# A nanobody against methylated-DNA–[protein]-cysteine S-methyltransferase

Our starting design is a 126-residue nanobody that rests its CDR2 and CDR3 loops against the target, a methylated-DNA–[protein]-cysteine S-methyltransferase from Pseudomonadota. Nothing here comes from a binding experiment: every structure and every effect is a prediction.

Target sequence: MTARRSAHRIEENPAIQAIWDVVAQIPAGTVSTYGDVARAAGLPGRARQAGYALKHTPDGLHLPWHRVVGAGGKIVFPPGSSAFREQARRLRAEGVKVENGRVPRSALRLERLRGD

Starting nanobody: EVQLLESGGGLVQAGDSLRLSCAASGRTSSIKVTGWFRQAPGKEREFVAAIFFLFGNTYYADSVKGRFTISRDNAKNTVYLQMNSLKPEDTAIYYCAAGESNNIRKGRIESKYDYWGQGTQVTVSS

Predicted structure:
Amino acid sequence: MTARRSAHRIEENPAIQAIWDVVAQIPAGTVSTYGDVARAAGLPGRARQAGYALKHTPDGLHLPWHRVVGAGGKIVFPPGSSAFREQARRLRAEGVKVENGRVPRSALRLERLRGD
Amino acid sequence: EVQLLESGGGLVQAGDSLRLSCAASGRTSSIKVTGWFRQAPGKEREFVAAIFFLFGNTYYADSVKGRFTISRDNAKNTVYLQMNSLKPEDTAIYYCAAGESNNIRKGRIESKYDYWGQGTQVTVSS
């Protein structure tokens, strides 16, 4: 039996790991945008890379992916899709309102890493 | 480039409280996490607690949960370990350590901490 090389490589990617580390820290009942996650991970302007990292999270990692939303609090999955419903369900279980595919600004948590 | 100075250790009796301080100086803006580790005589150094600065998340070893609280005073660049209900088995040299990584999955791992203090002795007598 041999370990799969591709799974090992993705866990070694520093940018992917940095994104995972930021997402893992988002408190229950709050959300952060893909852009803010990327910035906090040291990757300003790379919101798409944050989306990629969450799409490729290993099953056993159990990241709170549902706490990551698009600009303005938008759930980015198509309305009516299973992913949309699951994200909304998890957010509501944590006390976050989800209306018209958006979460309120009061749930957005914007943190900046000091880089001086 | 970052210096850590622990203080607050001493000799106390079981049931007492102590507060340890870890003051950071130098290029402190690079620090993302501060942790406490301890080493009892004849034992390996073990993780006690950590605080990650991004959202203020805290983590504790099972042996200290409910008794110890880690906190941060951003204005003073100081992290505290409040130790309540101390037991003889808490006797150890306590080290603070600081890291530049937000990797919370490895916050218990010594090699992920870049800077270390000299340690402060805590002795809890029966």

Numbering runs sequentially along each chain and follows no antibody scheme. In the nanobody's CDR2, L54, F55 and N57 cover a patch that includes the target's V22, Q25, I26 and P27. In CDR3, N102 and N103 make backbone hydrogen bonds with target Q25 and D21 respectively, I104 lies against A24 and Q25, and R105 forms a salt bridge with D21. From CDR1, K32 reaches target L113.

Each candidate is made by mutating the nanobody in the running best, and is then compared with it.

## L54V and F55Y

We begin in CDR2, where L54 touches target V22, A40 and L113, and F55 lies against Q25, I26, P27, R109 and E111. With both mutated, the candidate ranks higher and becomes the running best.

The shorter V54 keeps only A40. Y55 retains most of the ring's packing, adds a hydrogen bond to target S32, and makes a backbone hydrogen bond with R109. Nanobody F52 also comes to rest on Q25. The new hydroxyl plausibly anchors the ring, though this pair alone cannot tell us which mutation helps.

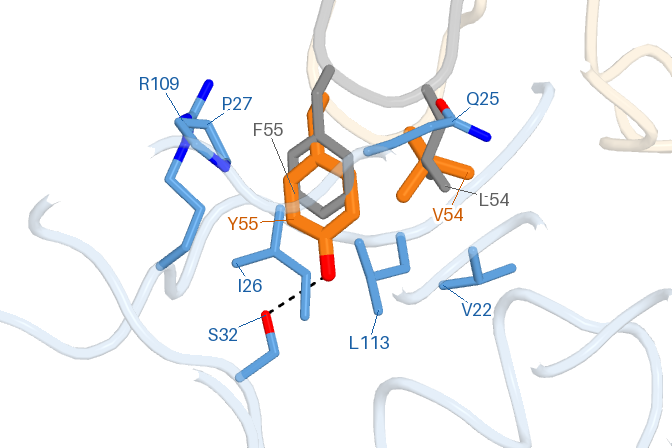
L54V and F55Y near target V22, Q25, P27, S32 and R109, with old side chains gray, new ones orange and target residues blue. Throughout, dashed lines are the polar contacts of just the one model drawn; the text counts only contacts that most of the models share.

## Y55S

Y55 now spans target Q25, I26, P27 and R109 and bonds to S32. Serine in its place ranks far lower, and no reliable binding pose emerges. Serine has a hydroxyl too, but it is probably too short to reach S32 or cover the surface beneath the ring.

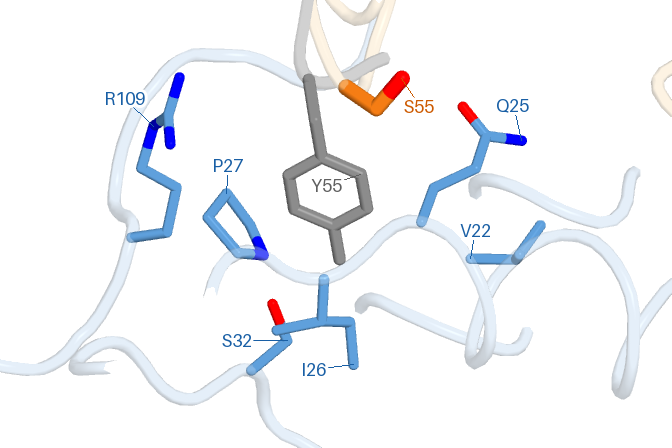
Y55S, laid onto the earlier pose, with target Q25, I26, P27, S32 and R109.

## I104T

Over in CDR3, I104 leans on target Q25. With threonine there, predicted binding is improved, and we carry the mutation forward. T104 touches the same glutamine, so the contacts do not explain the gain. Perhaps a smaller, polar side chain that keeps isoleucine's branching suits this polar spot.

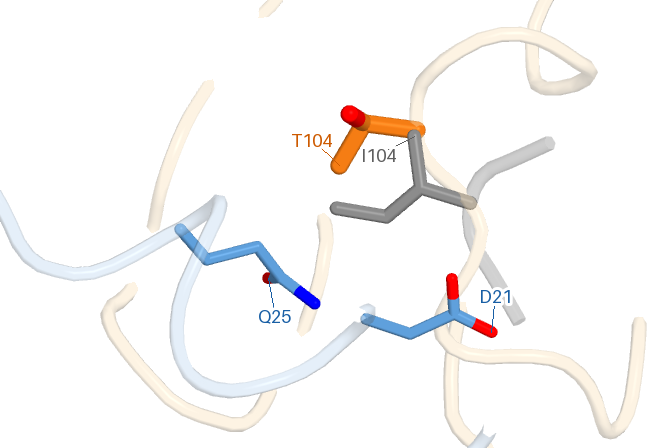
I104T beside target D21 and Q25.

## Y55F and N57G

In the running best, Y55 also reaches target V22 and L110, while N57 hydrogen-bonds to the backbone of Q25. Mutating them together gives a candidate predicted to bind far more weakly, with no dependable pose. Losing both the hydroxyl and the amide may leave CDR2 poorly anchored, and glycine may loosen the loop, but we cannot separate those effects here.

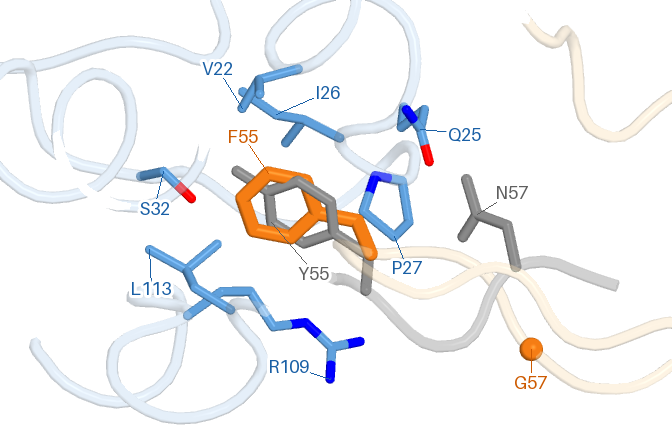
Y55F and N57G near target Q25, I26, P27, S32 and R109.

## Y55L

Next, leucine replaces the tyrosine that lies across target I26 and P27 and bonds to S32. Predicted binding is sharply reduced, and the nanobody has no convincing placement. Hydrophobicity alone seems insufficient: leucine offers neither a flat aromatic face nor a polar tip.

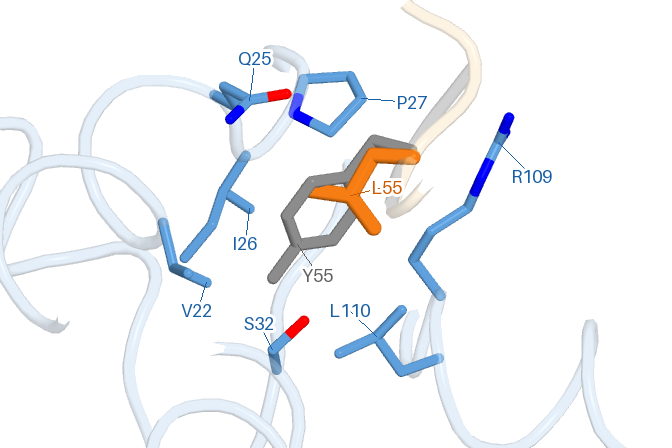
Y55L, laid onto the earlier pose, with target V22, I26, P27, S32 and L110.

## Y55L and N102Q

Here the same mutation of Y55 accompanies a longer amide at N102, which makes a backbone hydrogen bond with target Q25. The pair ranks far lower, and its position on the target is uncertain. Y55L did as much alone, so we learn only that glutamine fails to rescue it.

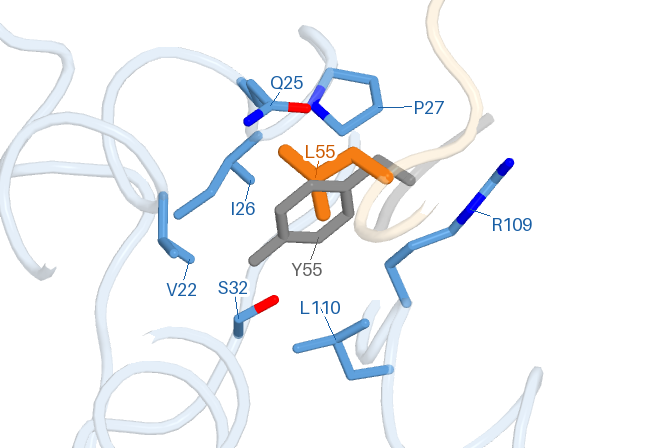
Y55L from this pair, laid onto the earlier pose, with target Q25, P27, S32 and R109.

## V54A and N103I

By this point V54 touches target L110, and N103 sits against D21. The double mutation leaves the candidate ranking far below the running best, without a trustworthy pose. Alanine may give up useful hydrophobic packing, while isoleucine would put a nonpolar group beside a charged aspartate. Either could be responsible.

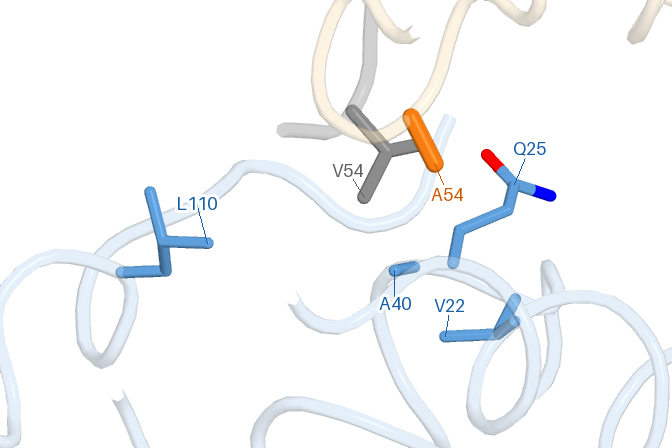
V54A from this pair, with target V22, Q25, A40 and L110.

## T104Q

We return to T104, which rests on target Q25, and try glutamine. This candidate is predicted to bind more weakly.

Q104 actually does more locally, touching A24 as well as Q25 and hydrogen-bonding to the A24 backbone. Elsewhere, however, Y55 loses its backbone hydrogen bond with target R109. The longer side chain may shift how the nanobody sits, so a new contact has to be weighed against what it costs across the interface.

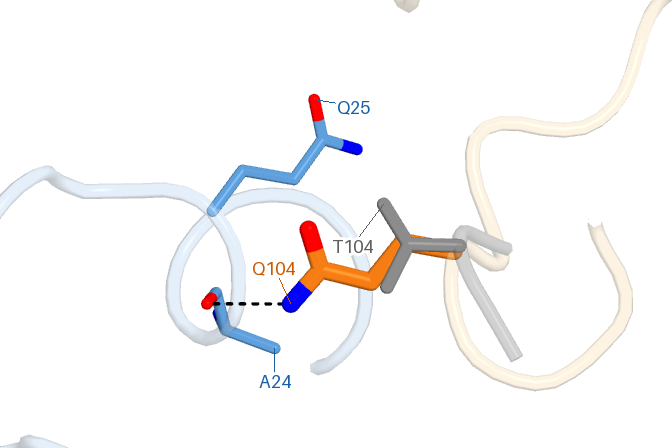
T104Q beside target A24 and Q25.

## N57Q

N57 hydrogen-bonds to the backbone of target Q25, and glutamine offers the same amide one carbon farther out. Predicted binding is greatly reduced, and no clear pose is found. A backbone partner has little freedom to move, so the likely problem is reach: the right chemical group at the wrong distance.

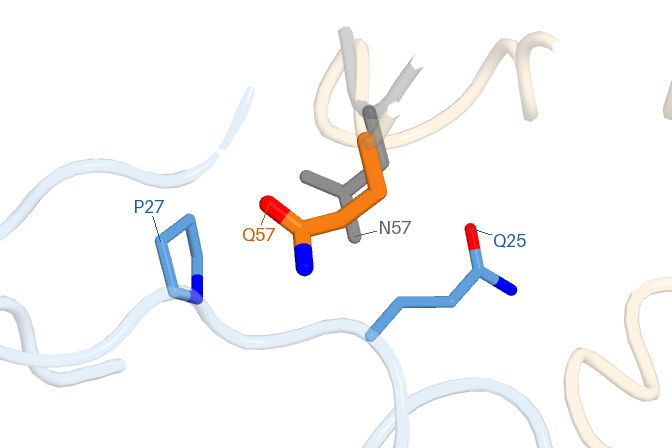
N57Q near target Q25 and P27.

## D114K

This mutation reverses the charge of D114, a CDR3 residue with no steady contact with the target. The candidate ranks higher and takes over as the running best. K114 makes no lasting contact either. An effect on loop shape or overall charge is possible, but the interface offers no direct explanation.

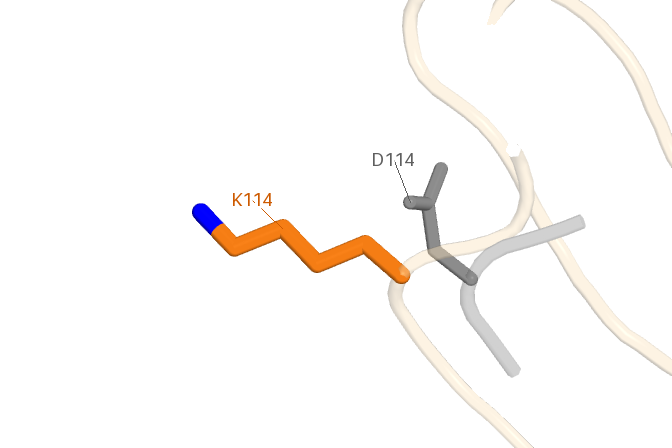
D114K, with no target residue close enough to be drawn.

## S101D

S101, also in CDR3, only grazes target D21. Aspartate here is predicted to bind much more weakly. D101 holds no steady contact, although nanobody N57 gains some packing against Q25. Repulsion is a reasonable guess, since the mutation brings a negative charge close to the target's own aspartate.

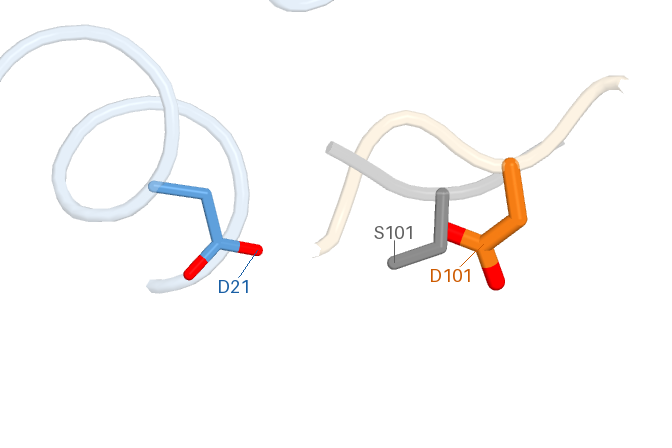
S101D near target D21.

## Y55F

Now we remove just the hydroxyl from Y55, which packs around target I26 and P27 and hydrogen-bonds with S32 and R109. The candidate ranks lower.

F55 still lies against Q25, I26, P27 and L110, and picks up L113. It loses V22 and R109, along with the hydrogen bonds. Set beside serine and leucine, this suggests that the aromatic ring preserves the pose and the hydroxyl secures it. It also supports a role for F55Y in the earlier gain.

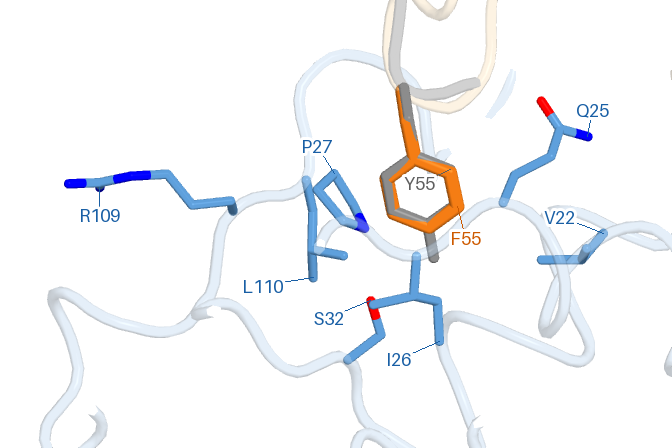
Y55F with target V22, Q25, I26, P27, S32, R109 and L110.

## Y55F and N102Y

This candidate removes the Y55 hydroxyl that bonds to target S32 and also mutates N102, which now touches D21 and V22 besides its backbone bond with Q25. It ranks far lower, and no pose can be assigned with confidence. Because Y55F alone keeps its pose, N102Y appears to add harm, perhaps by crowding the target helix with a large ring.

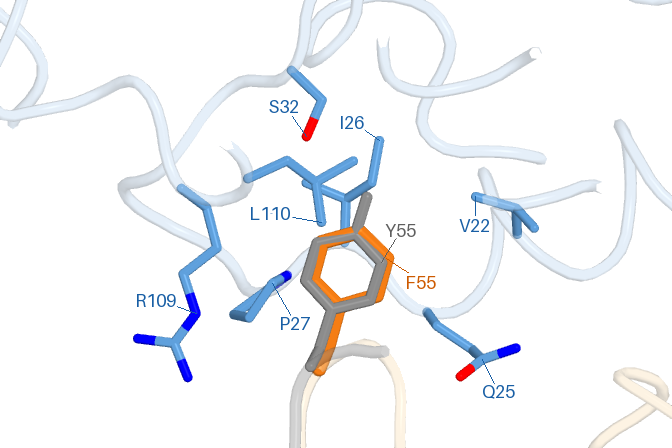
Y55F from the pair with N102Y, among target Q25, P27, S32 and R109.

## Y55F and N103Y

We again mutate the S32-bonded Y55, this time placing tyrosine at N103, which lies against target D21. Predicted binding is heavily reduced, with no well-defined pose. This too goes beyond Y55F alone. Both isoleucine and tyrosine may be poor substitutes for a small amide beside D21, though neither has been tried by itself.

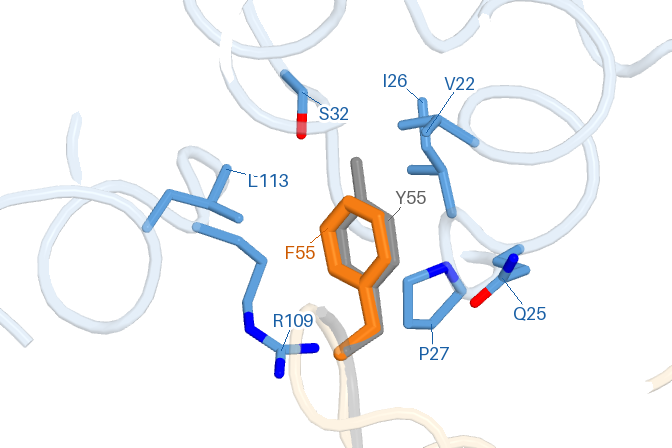
Y55F from the pair with N103Y, among target Q25, P27, S32, R109 and L113.

## F52A

F52, in CDR2, only brushes target Q25 in the running best. Trimmed to alanine, it yields a candidate that ranks far lower and has no credible pose. So light a contact hardly accounts for that loss. The ring may support the nanobody's own loops, holding other residues where they meet the target.

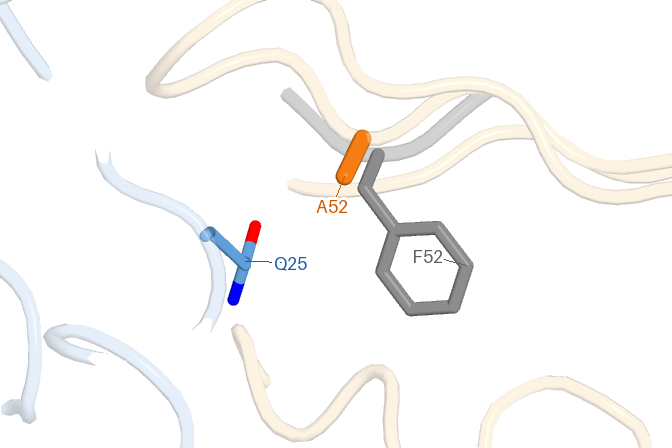
F52A near target Q25.

## G107L and K112E

Neither G107 nor K112, both in CDR3, is in sustained contact with the target. With both mutated, the candidate is predicted to bind more tightly, and it becomes the running best.

L107 and E112 also stay off the target, but F52 now packs against Q25. Replacing glycine could stiffen the loop, and the charge reversal could alter its internal interactions. We cannot credit either mutation separately.

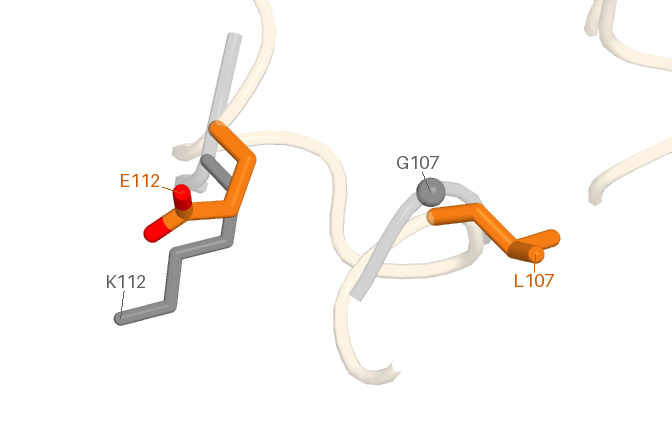
G107L and K112E, with no target residue close enough to be drawn.

## N102L

N102 touches target D21 and V22 and makes a backbone hydrogen bond with Q25. Leucine, similar in size but nonpolar, ranks lower. L102 keeps V22 and the backbone bond but loses D21. A compact polar amide probably fits better where a hydrophobic residue and a charged one lie side by side.

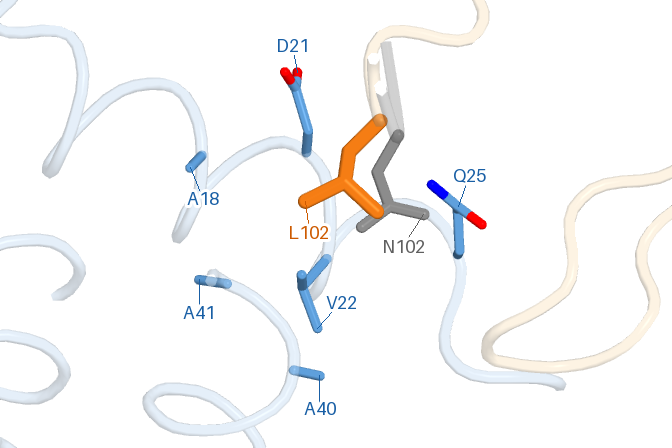
N102L near target D21, V22, Q25 and A40.

## What this target wants from a binder

The best design overall carries L54V, F55Y, I104T, G107L, K112E and D114K. It ranks far higher than the start, and its interface is predicted with confidence.

Final nanobody: EVQLLESGGGLVQAGDSLRLSCAASGRTSSIKVTGWFRQAPGKEREFVAAIFFVYGNTYYADSVKGRFTISRDNAKNTVYLQMNSLKPEDTAIYYCAAGESNNTRKLRIESEYKYWGQGTQVTVSS

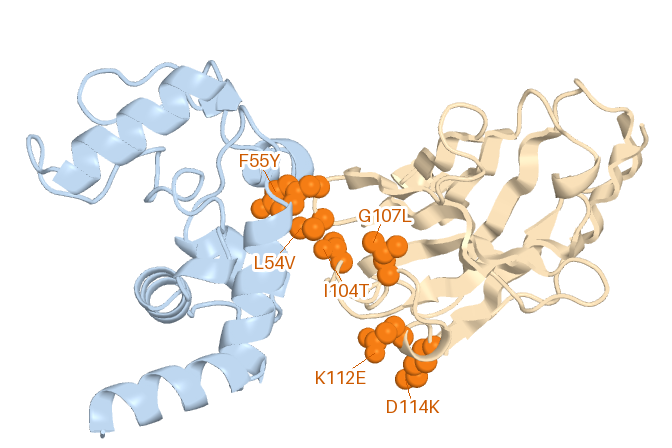
The whole final complex, with the target pale blue, the nanobody pale orange and side chains that differ from the start as orange spheres.

The predictions favor a binder gathered around target Q25, with CDR2 reaching the adjoining loop and CDR3 lying along the helix at D21 and V22. The clearest preference is for tyrosine at nanobody position 55. Its ring packs against Q25, I26, P27, R109 and L110, its hydroxyl can reach S32, and it makes a backbone hydrogen bond with R109. Phenylalanine gives up some predicted binding, and leucine or serine far more.

Nearby, the predictions favor asparagine at 57, apparently the right length to reach the Q25 backbone, and the ring of F52, however modest its contact looks. In CDR3 they favor compact polar residues: asparagine at 102, threonine at 104 and, on evidence from paired mutations only, asparagine at 103. V54 likewise has only paired evidence behind it. Positions 107, 112 and 114 suggest that residues off the interface can help, for reasons the contacts leave open.

What the predictions disfavor is removing the CDR2 rings, lengthening the side chains at 57 or 104, putting a negative charge at 101 near target D21, and, less certainly, placing bulky or nonpolar groups against that same aspartate.